# Reading a nanobody interface on RNA polymerase subunit H

The surface covered by this nanobody was made up of a strand, a short helix and the loops beside them, with charged side chains scattered around a hydrophobic patch. It belonged to DNA-directed RNA polymerase subunit H from Candidatus Micrarchaeota. All structures and binding effects described here were predicted by models, and none is an experimental result.

Target sequence: MTPADFHTSHFLVPKHEILAKSKHEEILTSLGVDAQKLPKIKLQDPQVKFLGAKDGDIVKITRKDPTKENIYYRLVVK

Starting nanobody sequence: QVQLVESGGGSVQAGGSLRLSCAASGRTSSIAVYAWFRQAPGKERENVAVIRWEDGVTYYAESVKGRFTISRDNAKNTVYLQMNSLKPEDTAVYYCAAIAKDSDGSYSYNGYNYWGQGTQVTVSS

Predicted complex (target, then binder):
């Protein structure tokens, strides 16, 4: 079995990355927001739950369309 | 790279217990997450338990919550799955899997690139 066998590895499913804590301040500063102002993703969401995510993690979501790549950040909440 | 070897599977009557072990070798310092998956005959493989190596944070599938415990031994680079109150529906091949961190310390679900060969667990009435 490979990552391609999970729904998160299908090219139409956005990639979800748990950011290293050392990257949090850099990303929040570049966005000009506090972490609590980020859009949220629930801890129960399968895209983050089985990565060992916890309340307060920041998730980088990369959506690849055939023509472009879009990056979103979300705060993991209970 | 990283190699994962499971052990501890076997047959047990319902209500019994088993402890699975997953020994990791190779470049284990780069591993962010270890997990147990299982696949019963005719069913899709499912995630059972996850442990984040850095801080020991754990998560469980609802079907095993309260009965199974994932744990680690940092010195041995070994992950365990303690399975209590076993039921016939827990019968499956159990796989250990791992995600390595990227160079910046981040990681994603695509990173489940390391898999053991699996160990059979059979629970009979």
């Amino acid at each position: 079995m490979t990552p391609a066998d999970f729904h998160t590895s299908h090219f139409l499913v956005p990639k979800h990355e748990i950011l290293a804590k050392s990257k949090h301040e850099e990303i929040l500063t570049s966005l000009g927001v506090d972490a609590q102002k980020l859009p949220k993703i629930k801890l129960q969401d399968p895209q983050v739950k089985f990565l060992g995510a916890k309340d307060g993690d920041i998730v980088k979501i990369t959506r690849k369309d055939p023509t472009k790549e879009n990056i979103y950040y979300r705060l993991v909440v209970k | 790279q990283v190699q994962l070897v499971e052990s501890g599977g076997g047959s047990v009557q319902a209500g019994g217990s088993l402890r699975l072990s997953c020994a990791a070798s190779g470049r284990t310092s780069s591993i962010a997450v270890y997990a147990w998956f299982r696949q019963a005959p005719g069913k899709e493989r499912e995630n059972v338990a996850v442990i984040r190596w850095e801080d020991g944070v754990t998560y469980y599938a609802e079907s095993v919550k309260g009965r199974f415990t994932i744990s680690r031994d940092n010195a041995k680079n070994t992950v365990y799955l303690q399975m209590n109150s076993l039921k016939p529906e827990d019968t499956a091949v159990y796989y250990c899997a791992a995600i390595a961190k990227d160079s910046d310390g981040s990681y994603s679900y695509n990173g489940y690139n390391y898999w053991g060969q699996g160990t059979q667990v059979t629970v009979s009435s």

Residues were numbered sequentially along each chain, without an antibody numbering scheme. In the starting model, the binder's CDR3 loop ran along the target from K15 to K23 and also reached F50 and L51. CDR2 and the nearby framework covered the target from K49 to D57. Each variant carried one mutation in the binder and was compared with the current lead, the best design up to that point.

## CDR3 along the target strand

Y109N replaced a CDR3 tyrosine that rested against the target's T8, F50 and L51. Predicted affinity increased, and this variant became the current lead. The asparagine lay against target K15 and H16, hydrogen bonded to the backbone of P14 and H16, and paired its own backbone with that of H16. The binder's N110 also gained contact with K15. A small amide suits exposed backbone groups, and pairing with the strand probably outweighed the lost aromatic packing.

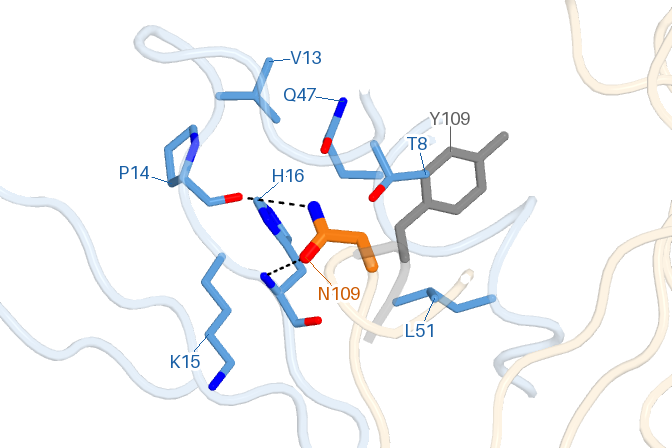
Y109N near target P14, K15, H16 and L51, with the old side chain in gray, the new one in orange and target residues in blue. The close-ups each come from a single predicted structure, whose polar contacts are dashed; the description keeps to bonds found in a majority of the models.

S108A removed the hydroxyl from the adjacent serine, which touched target K15 and E17. The ranking was essentially unchanged, so the lead kept its serine. Alanine made the same contacts, suggesting that the hydroxyl contributed little.

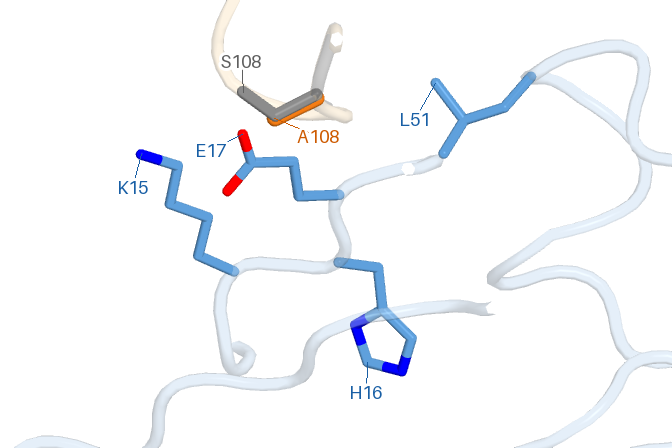
S108A beside target K15, H16 and E17.

S106T added a methyl group to a serine that lay against target E17 and L19 and hydrogen bonded to the backbone of A20. The calculation disfavored it. Threonine preserved all of these interactions, and the binder's D104 even lost its proximity to the like-charged E17, so the contacts did not explain the result. A branch so near the backbone may have been awkward for the loop.

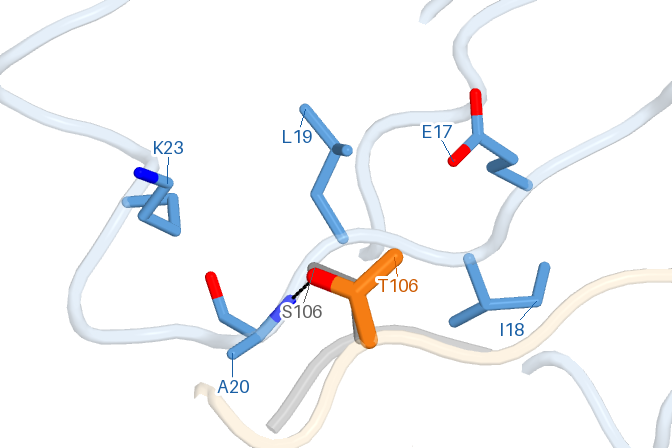
S106T with target E17, L19 and A20.

## CDR1 at the hydrophobic patch

V33M lengthened a CDR1 side chain that only grazed target L51. This variant ranked about level with the lead and was not carried forward. Methionine reached both F50 and L51, while the binder's Y59 lost contact with target L43. The gain and loss may have offset each other; in any case, extra hydrophobic contact brought no clear predicted benefit.

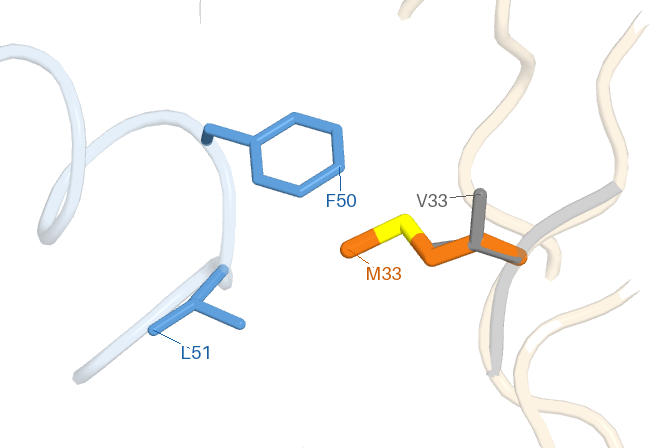
V33M near target F50 and L51, with the old binder overlaid on the new pose.

## CDR3 near target A20 and K23

S106G removed the side chain through which position 106 met target E17, L19 and A20. Predicted affinity decreased. Glycine only brushed I18 and A20, and the hydrogen bond to the A20 backbone was gone. Losing that bond and the packing, perhaps along with a more flexible loop, was the likely cost.

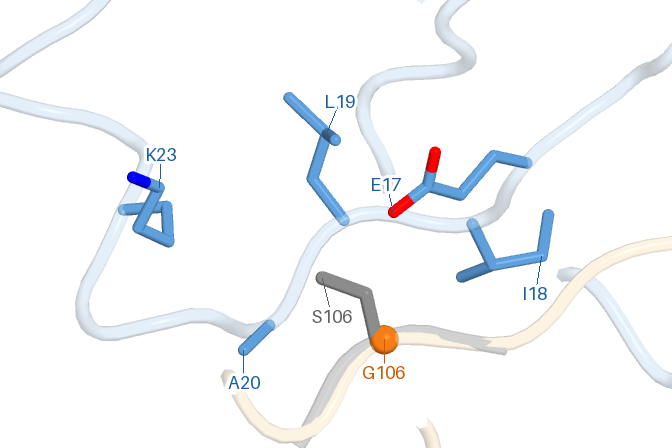
S106G beside target residues E17 through A20.

D104L put leucine in place of an aspartate that touched target K23 and sat near the negative charge of E17. The variant ranked far worse. The binder settled into a different position, with leucine making only glancing contact with A20, S22 and K23. Although the mutation removed a possible repulsion, the aspartate's charge probably suited the neighboring lysine much better than a hydrocarbon did.

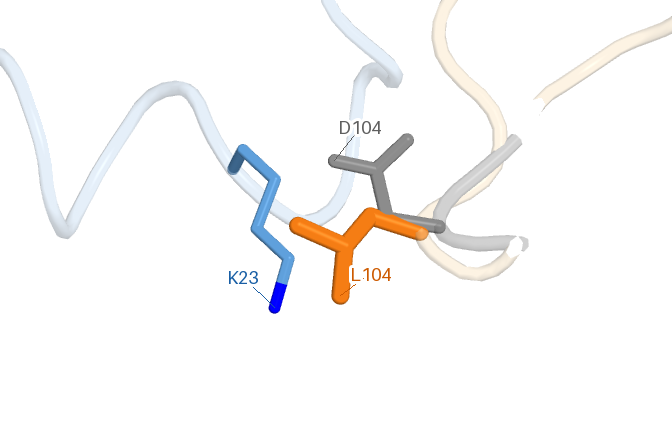
D104L beside target K23.

## Around target F50, L51 and the strand

V50Y placed a large aromatic ring in CDR2, where valine had nestled against target F50. Predicted affinity fell sharply. No reliable binding arrangement emerged, so the tyrosine's contacts could not be read. One plausible explanation was that a space suited to valine had no room for the ring.

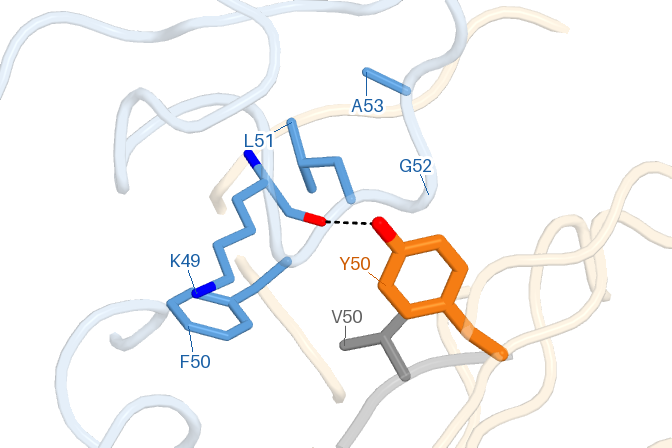
V50Y near target K49, F50 and L51.

D104I exchanged the aspartate next to target K23 and E17 for a branched hydrophobic residue. It was strongly disfavored by the calculation, and the complex could not be modelled with confidence. Since leucine and isoleucine had both fared badly, the simplest inference was that this charged neighborhood called for a polar, probably acidic, side chain.

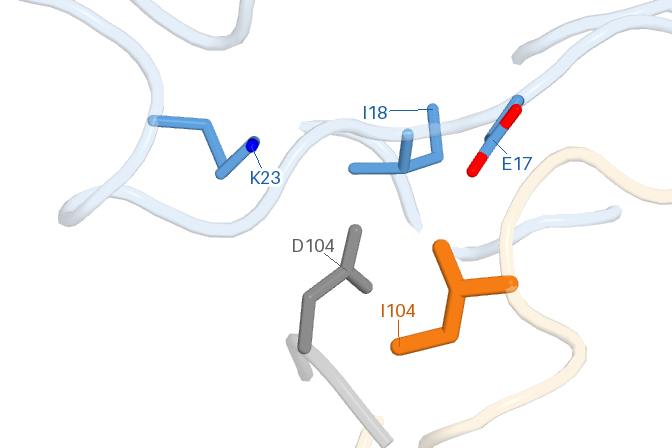
D104I near target E17, I18 and K23, with the variant overlaid on the earlier design's pose.

Y107K changed a tyrosine that spanned both parts of the site. It packed against target I18 and L51, paired its backbone with I18 and hydrogen bonded to the backbone of L51. The lysine variant ranked much worse and had no dependable placement on the target. Lysine could in principle retain the backbone pairing, so the likely problem was the exchange of a flat ring and its hydroxyl for a flexible, charged chain between hydrophobic residues.

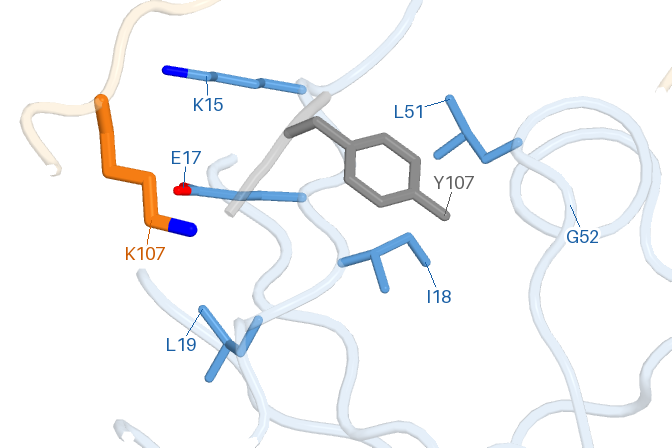
Y107K near target I18, L51 and G52, with the variant superimposed on the earlier design's pose.

## CDR3 against target residues P14 to A20

S106I introduced a branched hydrocarbon at the serine that touched target E17 and L19 and bonded to A20. Predicted affinity dropped steeply. Isoleucine still met E17 and L19 but lacked the hydrogen bond. The binder's N110 also lost contact with target K15, and its D102 and D104 were no longer close to E17. These changes suggested that the larger residue had disturbed the fit of the loop as a whole.

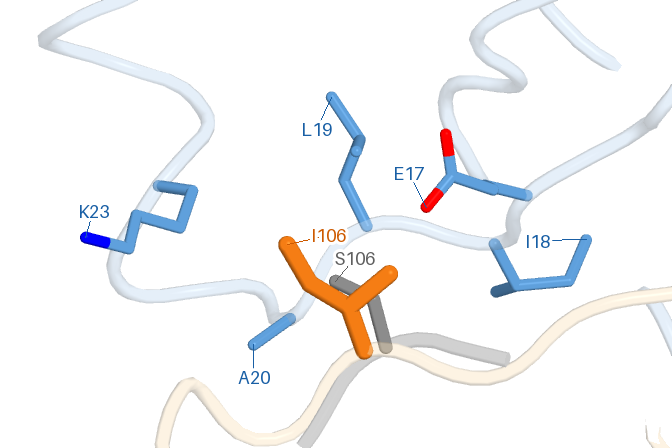
S106I with target E17, L19 and A20.

S106W put the largest side chain at the same serine, beside target E17, L19 and A20. The calculation heavily disfavored this variant. Tryptophan touched a broad area, comprising target E17, I18, L19, I27, I58, K60 and Y73, but the binder moved on the surface. Its G105 now paired with the A20 backbone, while its Y59 gained F50 and lost L43, G52 and the hydrogen bond to A53. The ring apparently found room only by displacing the rest of the interface, showing why a residue with many contacts need not improve a design.

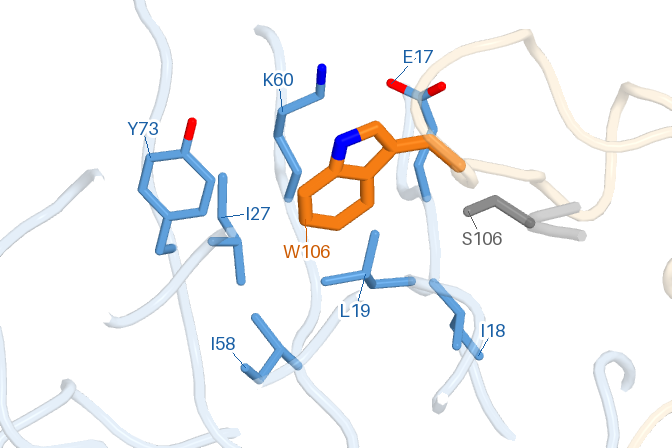
S106W among target E17, L19, I27, I58, K60 and Y73.

N109G stripped away the asparagine side chain that lay against target K15 and H16 and bonded to the backbone of P14 and H16. This variant ranked worse. Glycine made only faint contact with H16 and L51, and a hydrogen bond from the backbone of binder Y60 to target K49 was also lost. Asparagine had now outranked both tyrosine and glycine, which implied that its advantage came from its hydrogen bonds as well as any relief from bulk.

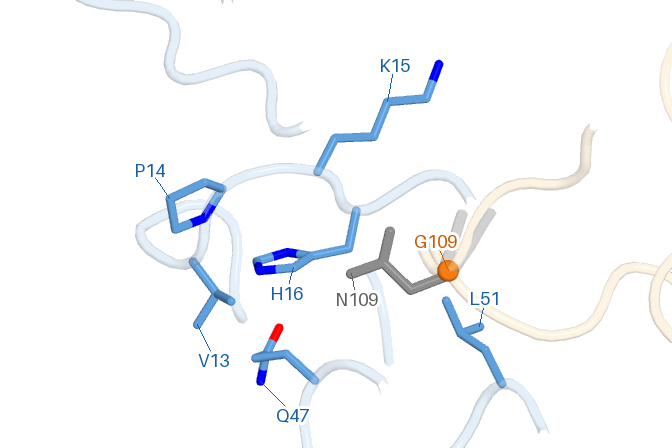
N109G near target P14, K15 and H16.

## CDR2 beside target residues K49 to D57

V57T swapped a methyl group for a hydroxyl on a binder residue that had only marginal contact with target K54. The calculation favored the change, and the variant took over as the current lead, now carrying Y109N and V57T. Threonine itself remained on the fringe of K54, but the binder's E54 gained a salt bridge to that lysine. The benefit may therefore have been indirect, through a small adjustment of CDR2.

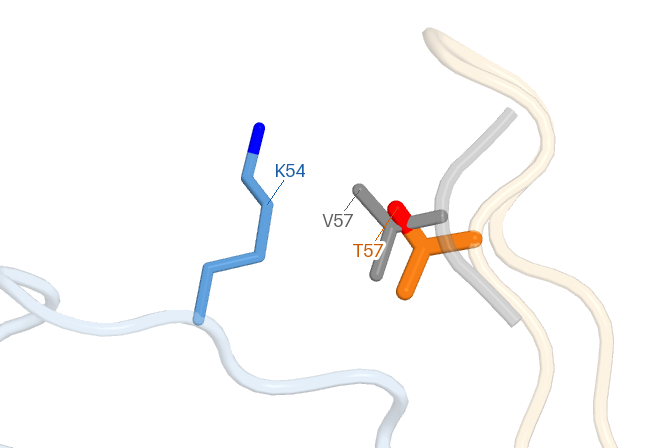
V57T next to target K54.

Y59G removed a CDR2 tyrosine that lay across target L43, K49, G52 and A53 and hydrogen bonded to the A53 backbone. Predicted affinity increased, and Y59G joined the earlier two mutations in the current lead. Glycine kept only a trace of contact with K49, and the binder's R52 stopped packing against target K54. These losses did not account for the improvement. The ring may have been crowding the interface, but that remained a conjecture.

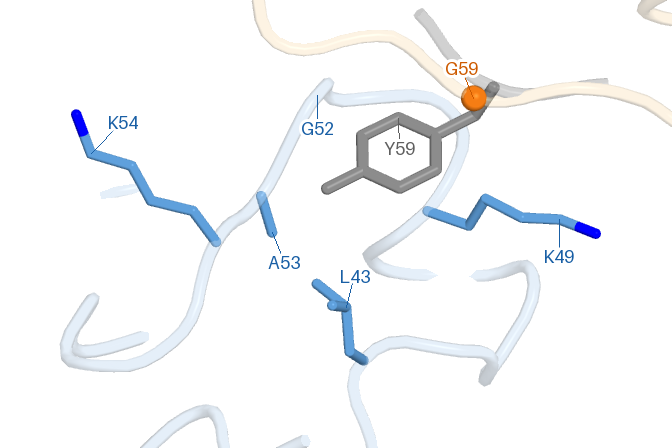
Y59G near target L43, K49, G52 and A53.

R52N shortened and neutralized a binder arginine that formed a salt bridge with target D57, lay against G52 and hydrogen bonded to its backbone, all while sitting near the like-charged K54. The variant ranked far below the lead, and the model could not place it reliably. Asparagine probably lacked both the reach and the charge to engage D57, and any relief of repulsion from K54 did not compensate.

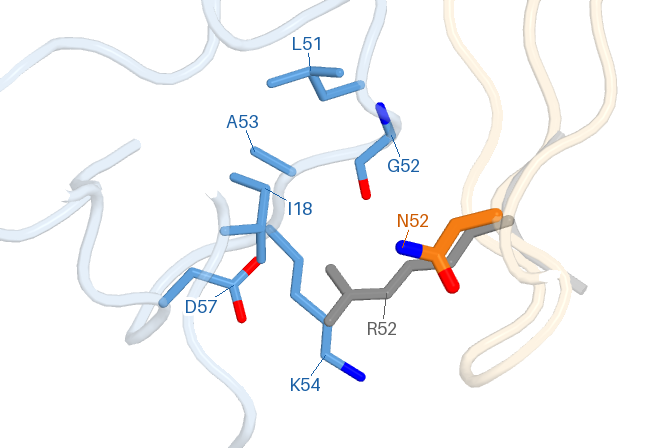
R52N near target G52, K54 and D57, with the variant overlaid on the earlier design's pose.

## CDR2 and CDR3 around the rim of the site

S106Y replaced the serine at target E17, L19 and A20 with a residue that carried its hydroxyl on an aromatic ring. A large decrease in predicted affinity followed. The bound arrangement was too uncertain to interpret, but a hydroxyl held so far from the backbone was unlikely to reproduce serine's bond, and the ring probably fitted poorly.

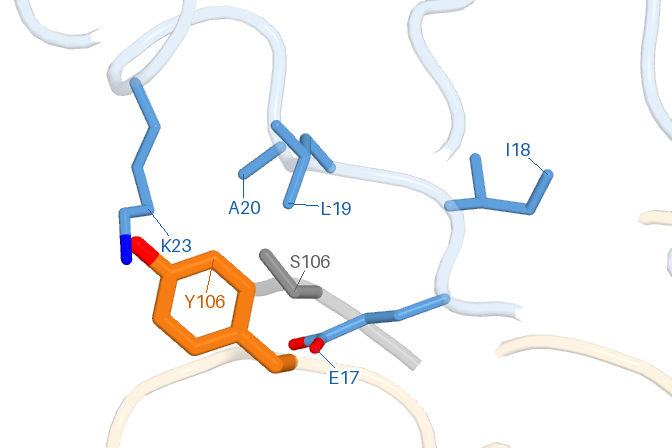
S106Y near target E17, L19 and A20, with the variant superimposed on the earlier design's pose.

D55W exchanged a CDR2 aspartate, which formed a salt bridge with target K54, for tryptophan. The calculation strongly disfavored it and gave no trustworthy model of the complex. The mutation removed a complementary charge and added considerable bulk, and either could have been responsible.

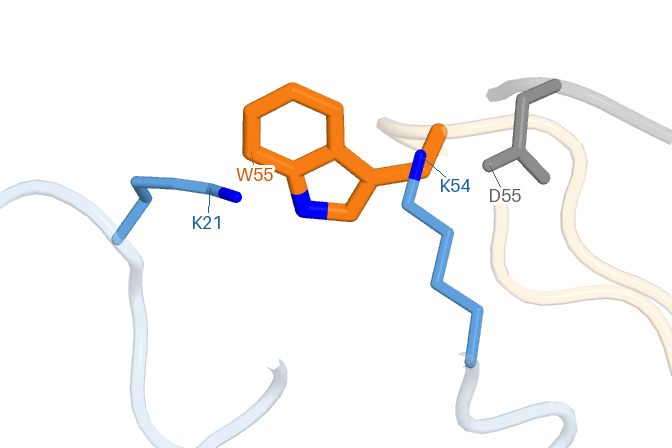
D55W with target K21 and K54.

S106L placed leucine at the serine that touched target E17 and L19 and bonded to the A20 backbone. It ranked much worse than the lead. Leucine retained contact with E17 and L19 but lost the hydrogen bond, and the binder's D104 was no longer near E17. Leucine branches farther from the backbone than isoleucine, so branching alone could not explain this position. Taken together, the substitutions suggested a need for both a hydrogen-bonding group and very little bulk.

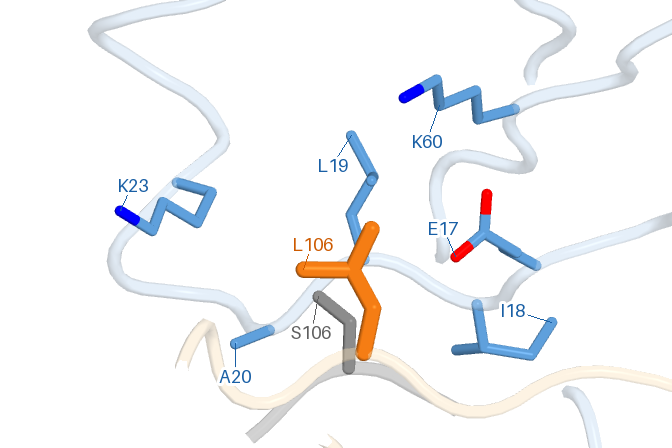
S106L near target E17, L19, A20 and K60.

Y112R altered a CDR3 tyrosine that hydrogen bonded to the backbone of target F50. Predicted affinity stayed about the same, and the mutation was not adopted. Arginine had no persistent contact with the target. Elsewhere, the binder's A97 and I99 gained contact with target F6, and its V50 took up contact with G52 as its R52 lost it. Either the tyrosine's bond was worth little or these new contacts made up for it.

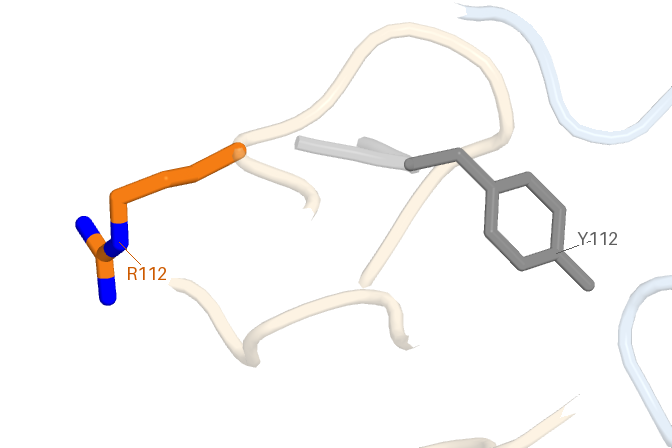
Y112R with the old binder overlaid on the new pose and no target residue close enough to be drawn.

## The interface as a whole

The best design combined Y109N, V57T and Y59G. It ranked far better than the starting nanobody, and its interface was predicted with confidence. The model also showed salt bridges from binder E62 to target K49 and from binder D104 to target K23.

Final nanobody sequence: QVQLVESGGGSVQAGGSLRLSCAASGRTSSIAVYAWFRQAPGKERENVAVIRWEDGTTGYAESVKGRFTISRDNAKNTVYLQMNSLKPEDTAVYYCAAIAKDSDGSYSNNGYNYWGQGTQVTVSS

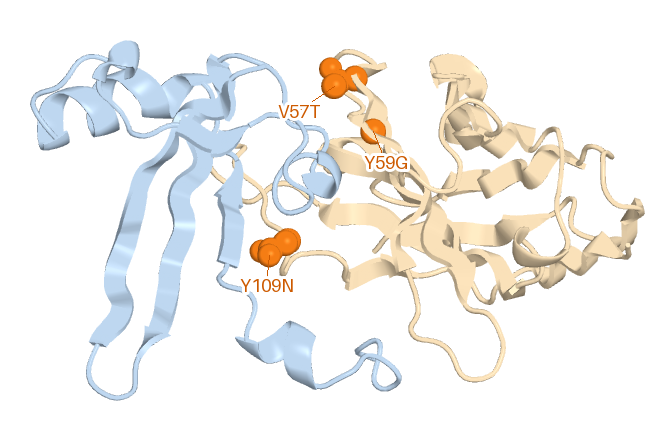
The whole final complex, with the target in pale blue, the binder in pale orange and the side chains that differ from the start as orange spheres.

Along the target's strand, the predictions favored a CDR3 that satisfied exposed backbone groups. This meant asparagine at binder position 109 for target P14 and H16, serine at 106 for A20, and tyrosine at 107 to pair with I18 and reach across to L51. Against target F50, they preferred a compact valine at binder position 50 to tyrosine. Around these contacts they favored complementary charges, with binder R52 facing target D57, binder D55 and probably E54 facing K54, and binder D104 facing K23. Threonine at binder position 57 and glycine at 59 were also preferred, for less certain reasons, while positions 33, 108 and 112 tolerated the substitutions tried.

The changes to avoid, according to the predictions, were any of the tested departures from serine at binder position 106, especially bulky ones, glycine at 109, lysine at 107, a large ring at 50, and uncharged replacements for R52, D55 or D104. On this surface, well-placed hydrogen bonds and matched charges were favored over added hydrophobic bulk.